Designing a minibinder for UPF0235 protein GYA65_16425

The target is UPF0235 protein GYA65_16425 from Actinomycetota, or possibly one domain of it.

Target sequence: MVRPHPNGAILAVRAVPGASAAKVVGLHGDELRIRVCSPPVDGRANEEIVKVLAAALGLRNRDVQLGSGHASRSKLLVVALPPAELLSRLQPWIGPERAPDR

Starting minibinder, 91 residues: MVEAVVRYVRERGLSEEEAARYVLELAGEEYRRLAAEGGPRARAAEDELVFEFHLSVARLVREGLMSRRVARAAQREFADLQVEADDRAAQ

Modelled complex:
């Protein structure tokens, strides 16, 4: 799910920590599923989520900030893109023909 | 959960492979139950369970009851289990 924010857009993500590889997986419900290698302790998973998402969107790490959900797998990220542009860049993972990766 | 898991593994003298299986069974059964239940309360409990799983595995490694190799494999298996359970619940 993508919503407007004064500094760009809010993106709802669902983290899968401890995974074999770090990647944006695809849409699952209203959340973008992101796998990260880091365990969910010590904030390392949060840093990895930012890096993975920024790279997937062609942004700098500073353009993606954790807004809420520091201790939860369900997180809200503030992305420095207008909502429509964010959705456009996410199309490879949320297009109608794509299924979630396991 | 962390204290109970470590105590059980130590008291029963489980091998690291048996310890990994034990933690995965315990966490996996509960995760599937929560994912099937659904709703905000169940999702919050899922988050706590995932956190507790990783703390348990980290503690087992710290206590010398599990190698880092086996711990990493258990983490990967649990990540796959989470995805499978979440996908089944979305049907």
């Amino acid at each position: 799910m993508v919503r407007p924010h004064p500094n760009g857009a809010i993106l709802a993500v669902r983290a899968v920590p401890g995974a074999s590889a770090a990647k944006v997986v695809g849409l699952h419900g209203d959340e973008l599923r992101i796998r990260v290698c880091s365990p969910p302790v010590d904030g390392r998973a949060n840093e990895e989520i930012v890096k993975v998402l920024a790279a997937a969107l062609g942004l700098r790490n500073r353009d993606v900030q954790l807004g809420s959900g520091h201790a939860s797998r369900s997180k809200l990220l503030v992305v420095a893109l207008p909502p429509a542009e964010l959705l456009s860049r996410l199309q490879p993972w949320i297009g109608p023909e794509r299924a979630p990766d396991r | 959960m962390v204290e109970a898991v470590v105590r059980y593994v130590r008291e029963r003298g489980l091998s690291e492979e048996e310890a990994a299986r034990y933690v995965l069974e315990l966490a996996g059964e509960e995760y599937r139950r929560l994912a099937a239940e659904g709703g905000p309360r169940a999702r919050a409990a899922e988050d706590e369970l995932v956190f507790e799983f990783h703390l348990s595995v980290a503690r087992l490694v710290r206590e010398g009851l599990m190698s880092r190799r086996v711990a990493r494999a258990a983490q990967r298996e649990f990540a796959d289990l989470q995805v499978e359970a979440d996908d089944r619940a979305a049907q």

Every structure and binding outcome here comes from computation rather than experiment.

The starting design meets the target mainly through helices 3 and 4. Binder residues E46, D47, D80 and D87 form salt bridges with target arginines: R14, R33 and R35 on strands, and R73 in a loop. Other binder side chains rest against the target loops at G18 to S20 and P39 to V41. Each round mutates the reference, meaning the best design so far.

Round 1. Problem: Binder E25, in helix 2, has no steady target contact, while Q75, in helix 4, grazes target G18 and P39. What is the predicted binding consequence of E25F with Q75R? Solution: Decline. The drop is large, and the binder can no longer be placed reliably on the target. Such sparse original contacts do not explain why, and neither mutation can be blamed alone. The starting design remains the reference.

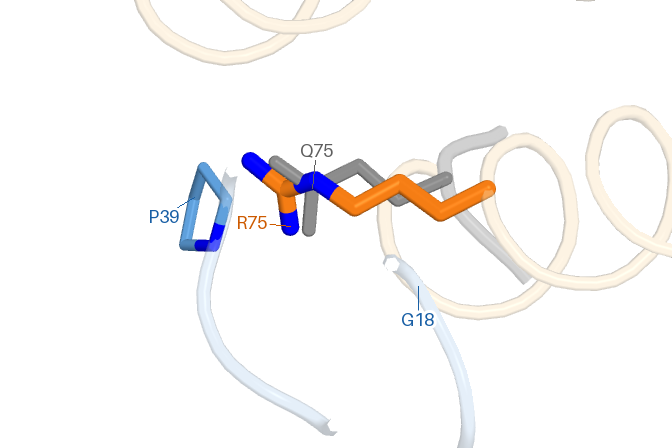
Q75R beside target G18 and P39, with the old side chain gray, the new one orange and target residues blue. These views use one predicted model apiece and draw its polar contacts as dashes; a bond that most other predictions lack is treated as absent in the text.

Round 2. Problem: In binder helix 4, V83 rests on target V16, R33 and R102, and D86 brushes target H28 and R33. Is the design a worse binder after V83I and D86K? Solution: Yes, it is predicted to bind far worse, with no dependable bound arrangement. Isoleucine may crowd a snug site, or lysine may be repelled by the nearby arginines. Both mutations are dropped.

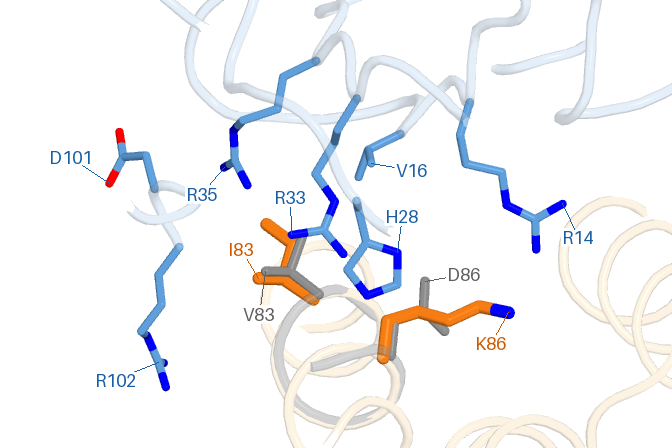
V83I and D86K laid onto the reference pose, with target R14, V16, H28, R33, R35, D101 and R102.

Round 3. Problem: Binder F51, in helix 3, leans on target V41. Would F51P help or hurt the interaction? Solution: Hurt, and badly, in a prediction that leaves the binder's position uncertain. Proline lacks the backbone amide hydrogen that helical hydrogen bonding needs, so it probably distorts a helix carrying much of the interface. The reference stands.

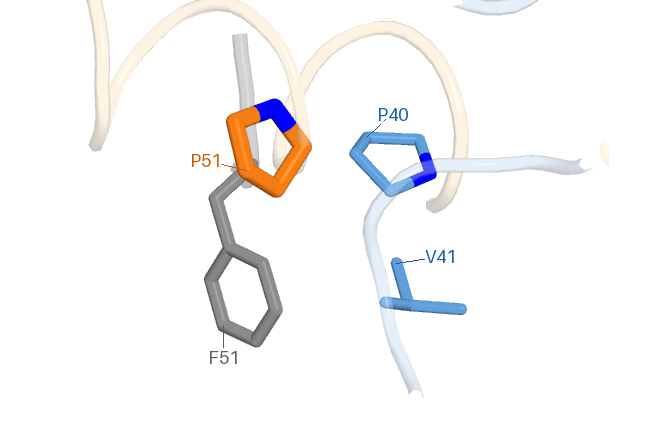
F51P with target P40 and V41.

Round 4. Problem: Binder R43, in helix 3, forms a salt bridge with target E31 but lies near the like charge of target R14. With R43N, is binding tightened or loosened? Solution: Greatly loosened, by the look of the prediction, and no convincing complex forms. Any relief from repulsion seems outweighed by the loss of a long, charged side chain, though the particular bridge need not be the cause. R43 stays.

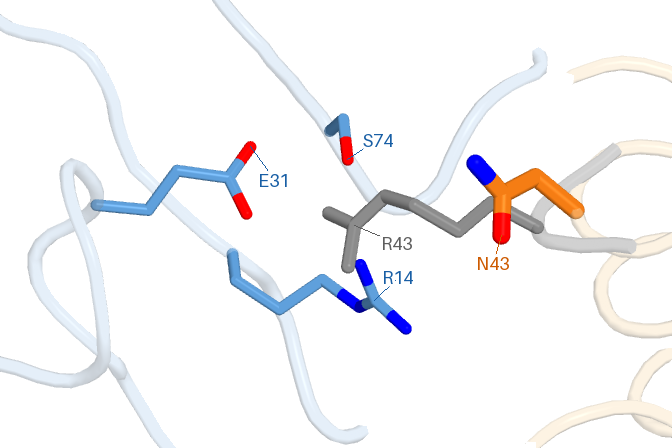
R43N with target R14, E31 and S74.

Round 5. Problem: Binder D47, in helix 3, touches and hydrogen-bonds to target S72 and pairs with target R73. Binder R72, in helix 4, hydrogen-bonds to the backbone of target G18 and A19. What verdict describes the effect of D47E with R72Y? Solution: Decline. Predicted binding falls steeply, with no trustworthy placement. Glutamate may overshoot the partners that aspartate reaches, and tyrosine is unlikely to reproduce arginine's hold on the backbone. Either could be responsible, and neither is kept.

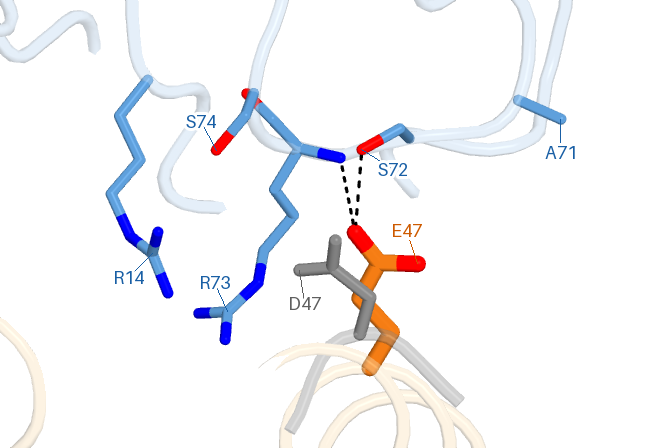
D47E with target R14, A71, S72, R73 and S74.

Round 6. Problem: Binder D86, in helix 4, only skims target H28 and R33. Does the design bind worse than the reference after D86S alone? Solution: Yes, it is expected to bind far worse, and its docking becomes uncertain. The light contacts hardly account for this, but negative charge may attract the arginine-rich surface from a distance. That would also fit the variant containing D86K. The aspartate stays.

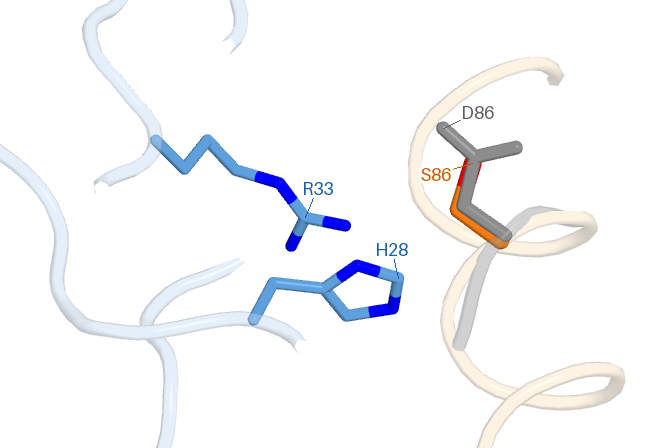
D86S laid onto the reference pose, with target H28 and R33.

Round 7. Problem: Binder R76, in helix 4, lies against target S20. Would R76V help or hurt the interaction? Solution: Help, according to the prediction. V76 still sits against S20, so a compact side chain is enough for this contact. The gain plausibly comes from removing a positive, flexible side chain facing a positively charged site. This variant becomes the reference.

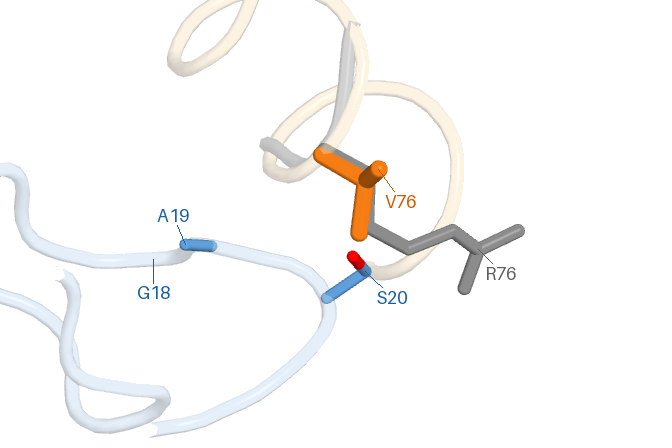
R76V with target G18, A19 and S20.

Round 8. Problem: The binder's own P40 and A44, both in helix 3, make no lasting contact with the target. With P40R and A44R, is binding tightened or loosened? Solution: Tightened, by the look of the model. Neither arginine engages the target steadily, so contacts do not explain the gain. An effect on the shape or stability of helix 3 is possible, but the two mutations cannot be separated. Both join R76V in the reference.

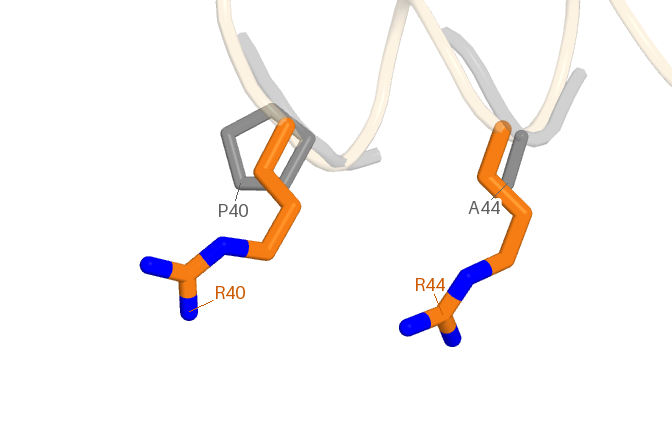
Binder mutations P40R and A44R, with no target residue close enough to draw.

Round 9. Problem: Binder R43 now hydrogen-bonds to target S74, besides pairing with target E31 and lying near target R14. What does R43Y do to predicted binding? Solution: Decline. The loss is large, even though tyrosine hydrogen-bonds to target R14, E31 and S74 and nestles against R14 and S74, while binder D86 gains contact with target H28. These contacts do not explain the outcome. Since asparagine also fares poorly, arginine's charge or flexible reach may matter here. The reference is unchanged.

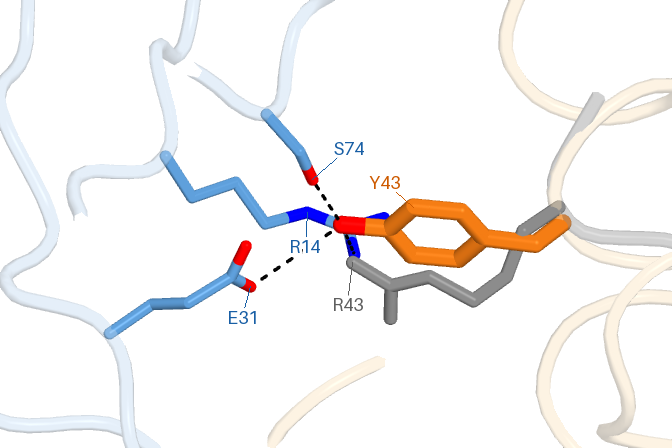
R43Y with target R14, E31 and S74.

Round 10. Problem: Binder D87, in helix 4, hydrogen-bonds to target H28 and forms a salt bridge with target R33. Is the design a worse binder after D87E? Solution: Yes, its computed binding is far worse, and no reliable complex emerges. The charge is preserved, which suggests that the extra methylene group puts the carboxylate out of position. D87 is retained.

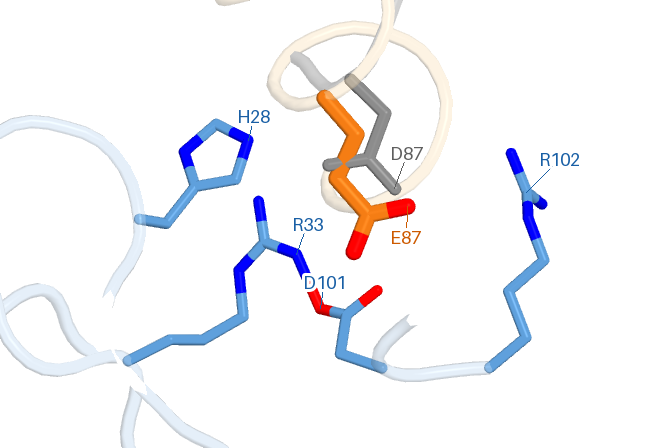
D87E laid onto the reference pose, with target H28, R33, D101 and R102.

Round 11. Problem: Binder E46, in helix 3, makes salt bridges with target R14 and R73, and binder D80, in helix 4, pairs with target R35. Would E46H with D80E help or hurt? Solution: Hurt severely, as modelled, leaving the bound position in doubt. Histidine gives up the negative charge between the arginines, while glutamate lengthens the acid facing R35. Either may disrupt the charge pairing, and both are discarded.

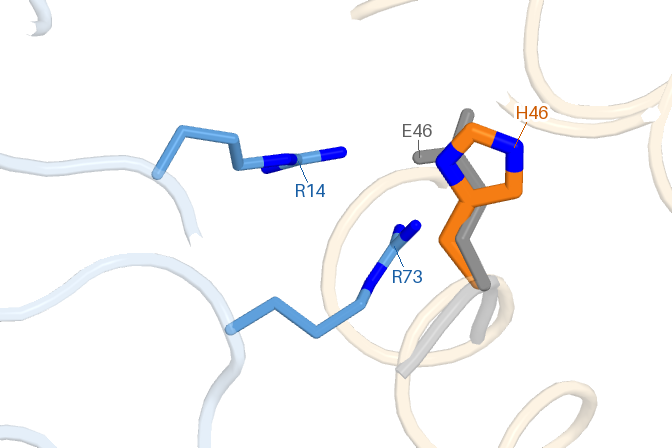
E46H laid onto the reference pose, with target R14 and R73.

Round 12. Problem: Binder Y31 reaches from helix 2 to lie against target R73 and hydrogen-bond to it. With Y31S, is binding tightened or loosened? Solution: Much loosened, going by the prediction, which finds no secure fit. Serine keeps a hydroxyl but is probably too short to deliver it, and it has no ring to lay against the arginine. Y31 stays.

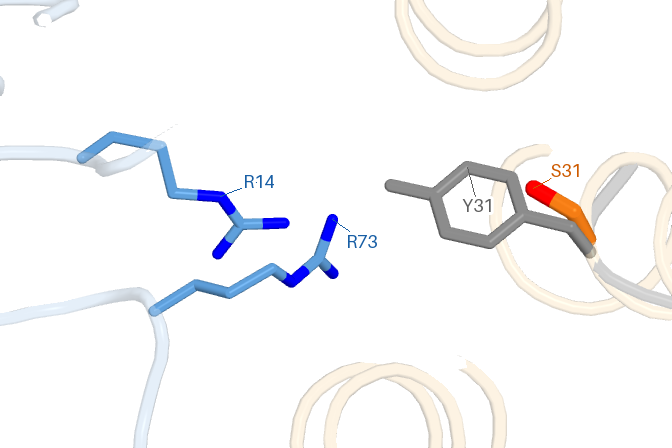
Y31S laid onto the reference pose, with target R14 and R73.

Round 13. Problem: In binder helix 3, F51 rests on target V41, and S56 has no regular target partner. Which verdict describes the predicted binding consequence of F51A with S56T? Solution: Improvement. A51 just grazes target P40, and T56 makes no steady contact. The phenyl ring appears dispensable, and since alanine suits a helix, this supports backbone distortion as the trouble with F51P. The contacts do not show which mutation brings the gain. Both enter the reference.

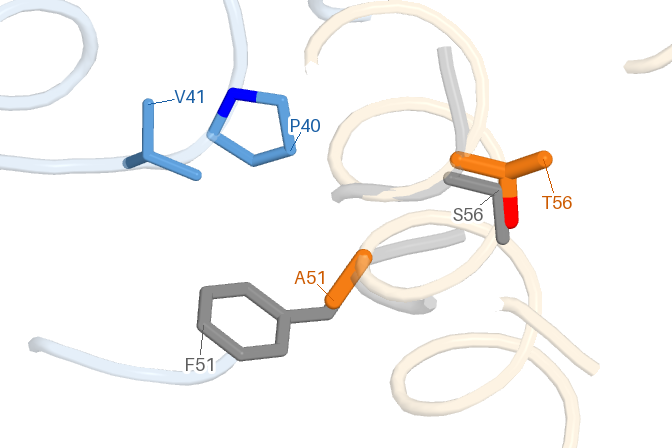
F51A and S56T with target P40 and V41.

Round 14. Problem: In binder helix 4, A79 sits against target A19, and E84 lies along target R102 and forms a salt bridge with it. Is the design a worse binder after A79I and E84Q? Solution: Yes, far worse by prediction, with no clear way of docking. Branched isoleucine may be too bulky beside the loop, or neutral glutamine may cost a useful charge pair. Neither is carried forward.

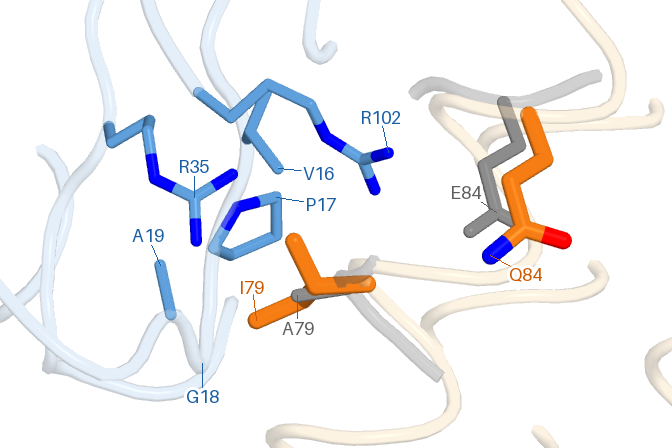
A79I and E84Q laid onto the reference pose, with target V16, P17, G18, A19, R35 and R102.

Round 15. Problem: Binder A51, in helix 3, makes only glancing contact with target P40. Would A51Q help or hurt the interaction? Solution: Help, the model indicates, although Q51 touches that proline just as lightly. Elsewhere, binder V83 regains contact with target R102, while binder R43 loses its salt bridge to target E31 and its hydrogen bond to target S74. The binder may settle a little differently, and those R43 bonds seem not to be essential. Local contacts leave the gain unexplained. Q51 joins the reference.

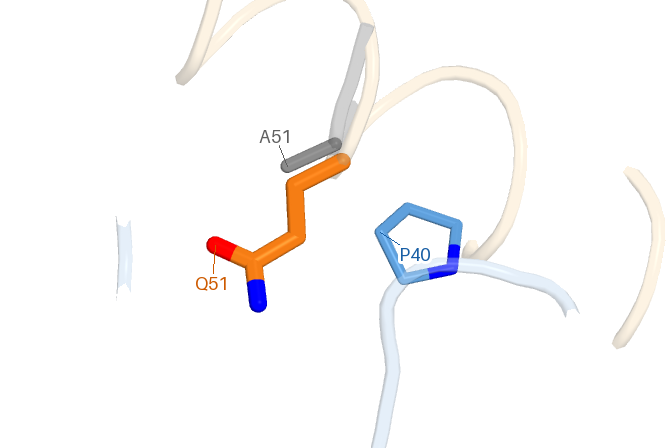
A51Q with target P40.

Round 16. Problem: In binder helix 3, E46 pairs with target R14 and R73, and H54 lies against target P39 and P40. With E46D and H54F, is binding tightened or loosened? Solution: Sharply loosened, by the look of the computed result, which offers no dependable placement. Aspartate may fall short of the arginines, or the larger, nonpolar phenylalanine may fit the prolines poorly. Both mutations are set aside.

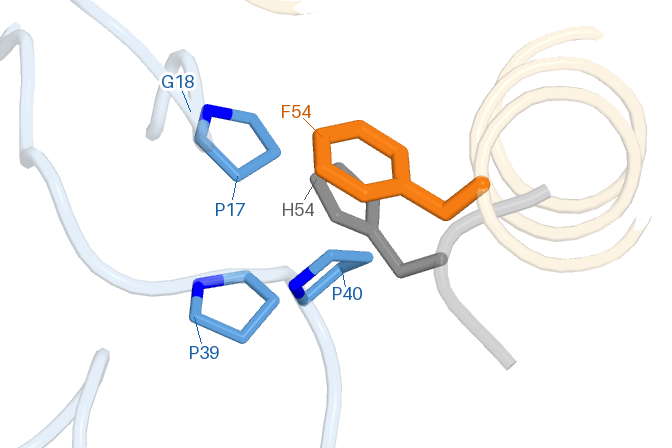
H54F with target P17, G18, P39 and P40.

The best design overall is the reference from round 15, carrying P40R, A44R, F51Q, S56T and R76V. It is predicted to bind far better than the start, and its interface is modelled with confidence.

Final sequence: MVEAVVRYVRERGLSEEEAARYVLELAGEEYRRLAAEGGRRARRAEDELVQEFHLTVARLVREGLMSRRVARAAQVEFADLQVEADDRAAQ

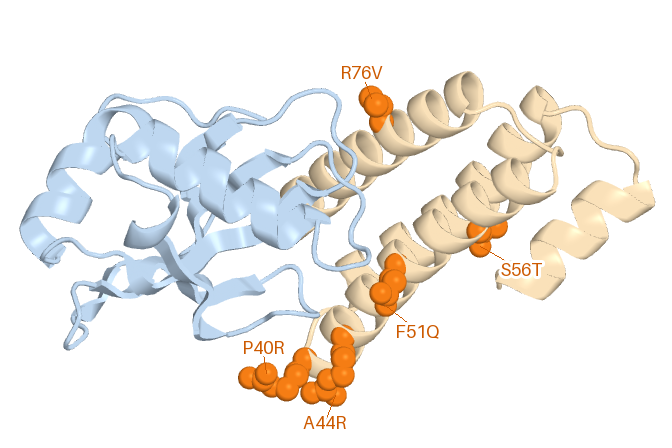
The whole final complex, with the target pale blue, the binder pale orange and side chains that differ from the start as orange spheres.

The predictions favor a binder that meets the target's arginines with well-placed acids: E46 for R14 and R73, D47 for R73, D80 for R35, and D87 for R33 and R102, with D86 nearby. Target R73 is a hub, also held by binder Y31, V50 and Q82. Along helix 4, compact nonpolar V76, A79 and V83 fit against the target, while binder R72 bonds to a loop backbone. Binder H54 covers the target's P39 and P40. Arginine is preferred at binder position 43 for reasons the contacts leave open, and position 51 does best with glutamine among the residues tried.

The single mutations argue against proline at binder position 51, shrinking Y31, neutralizing D86, lengthening D87 or keeping arginine at 76. Paired mutations suggest, less firmly, avoiding extra bulk at 79 and 83, replacing H54 or R72, and changing the length or charge of the other interface acids.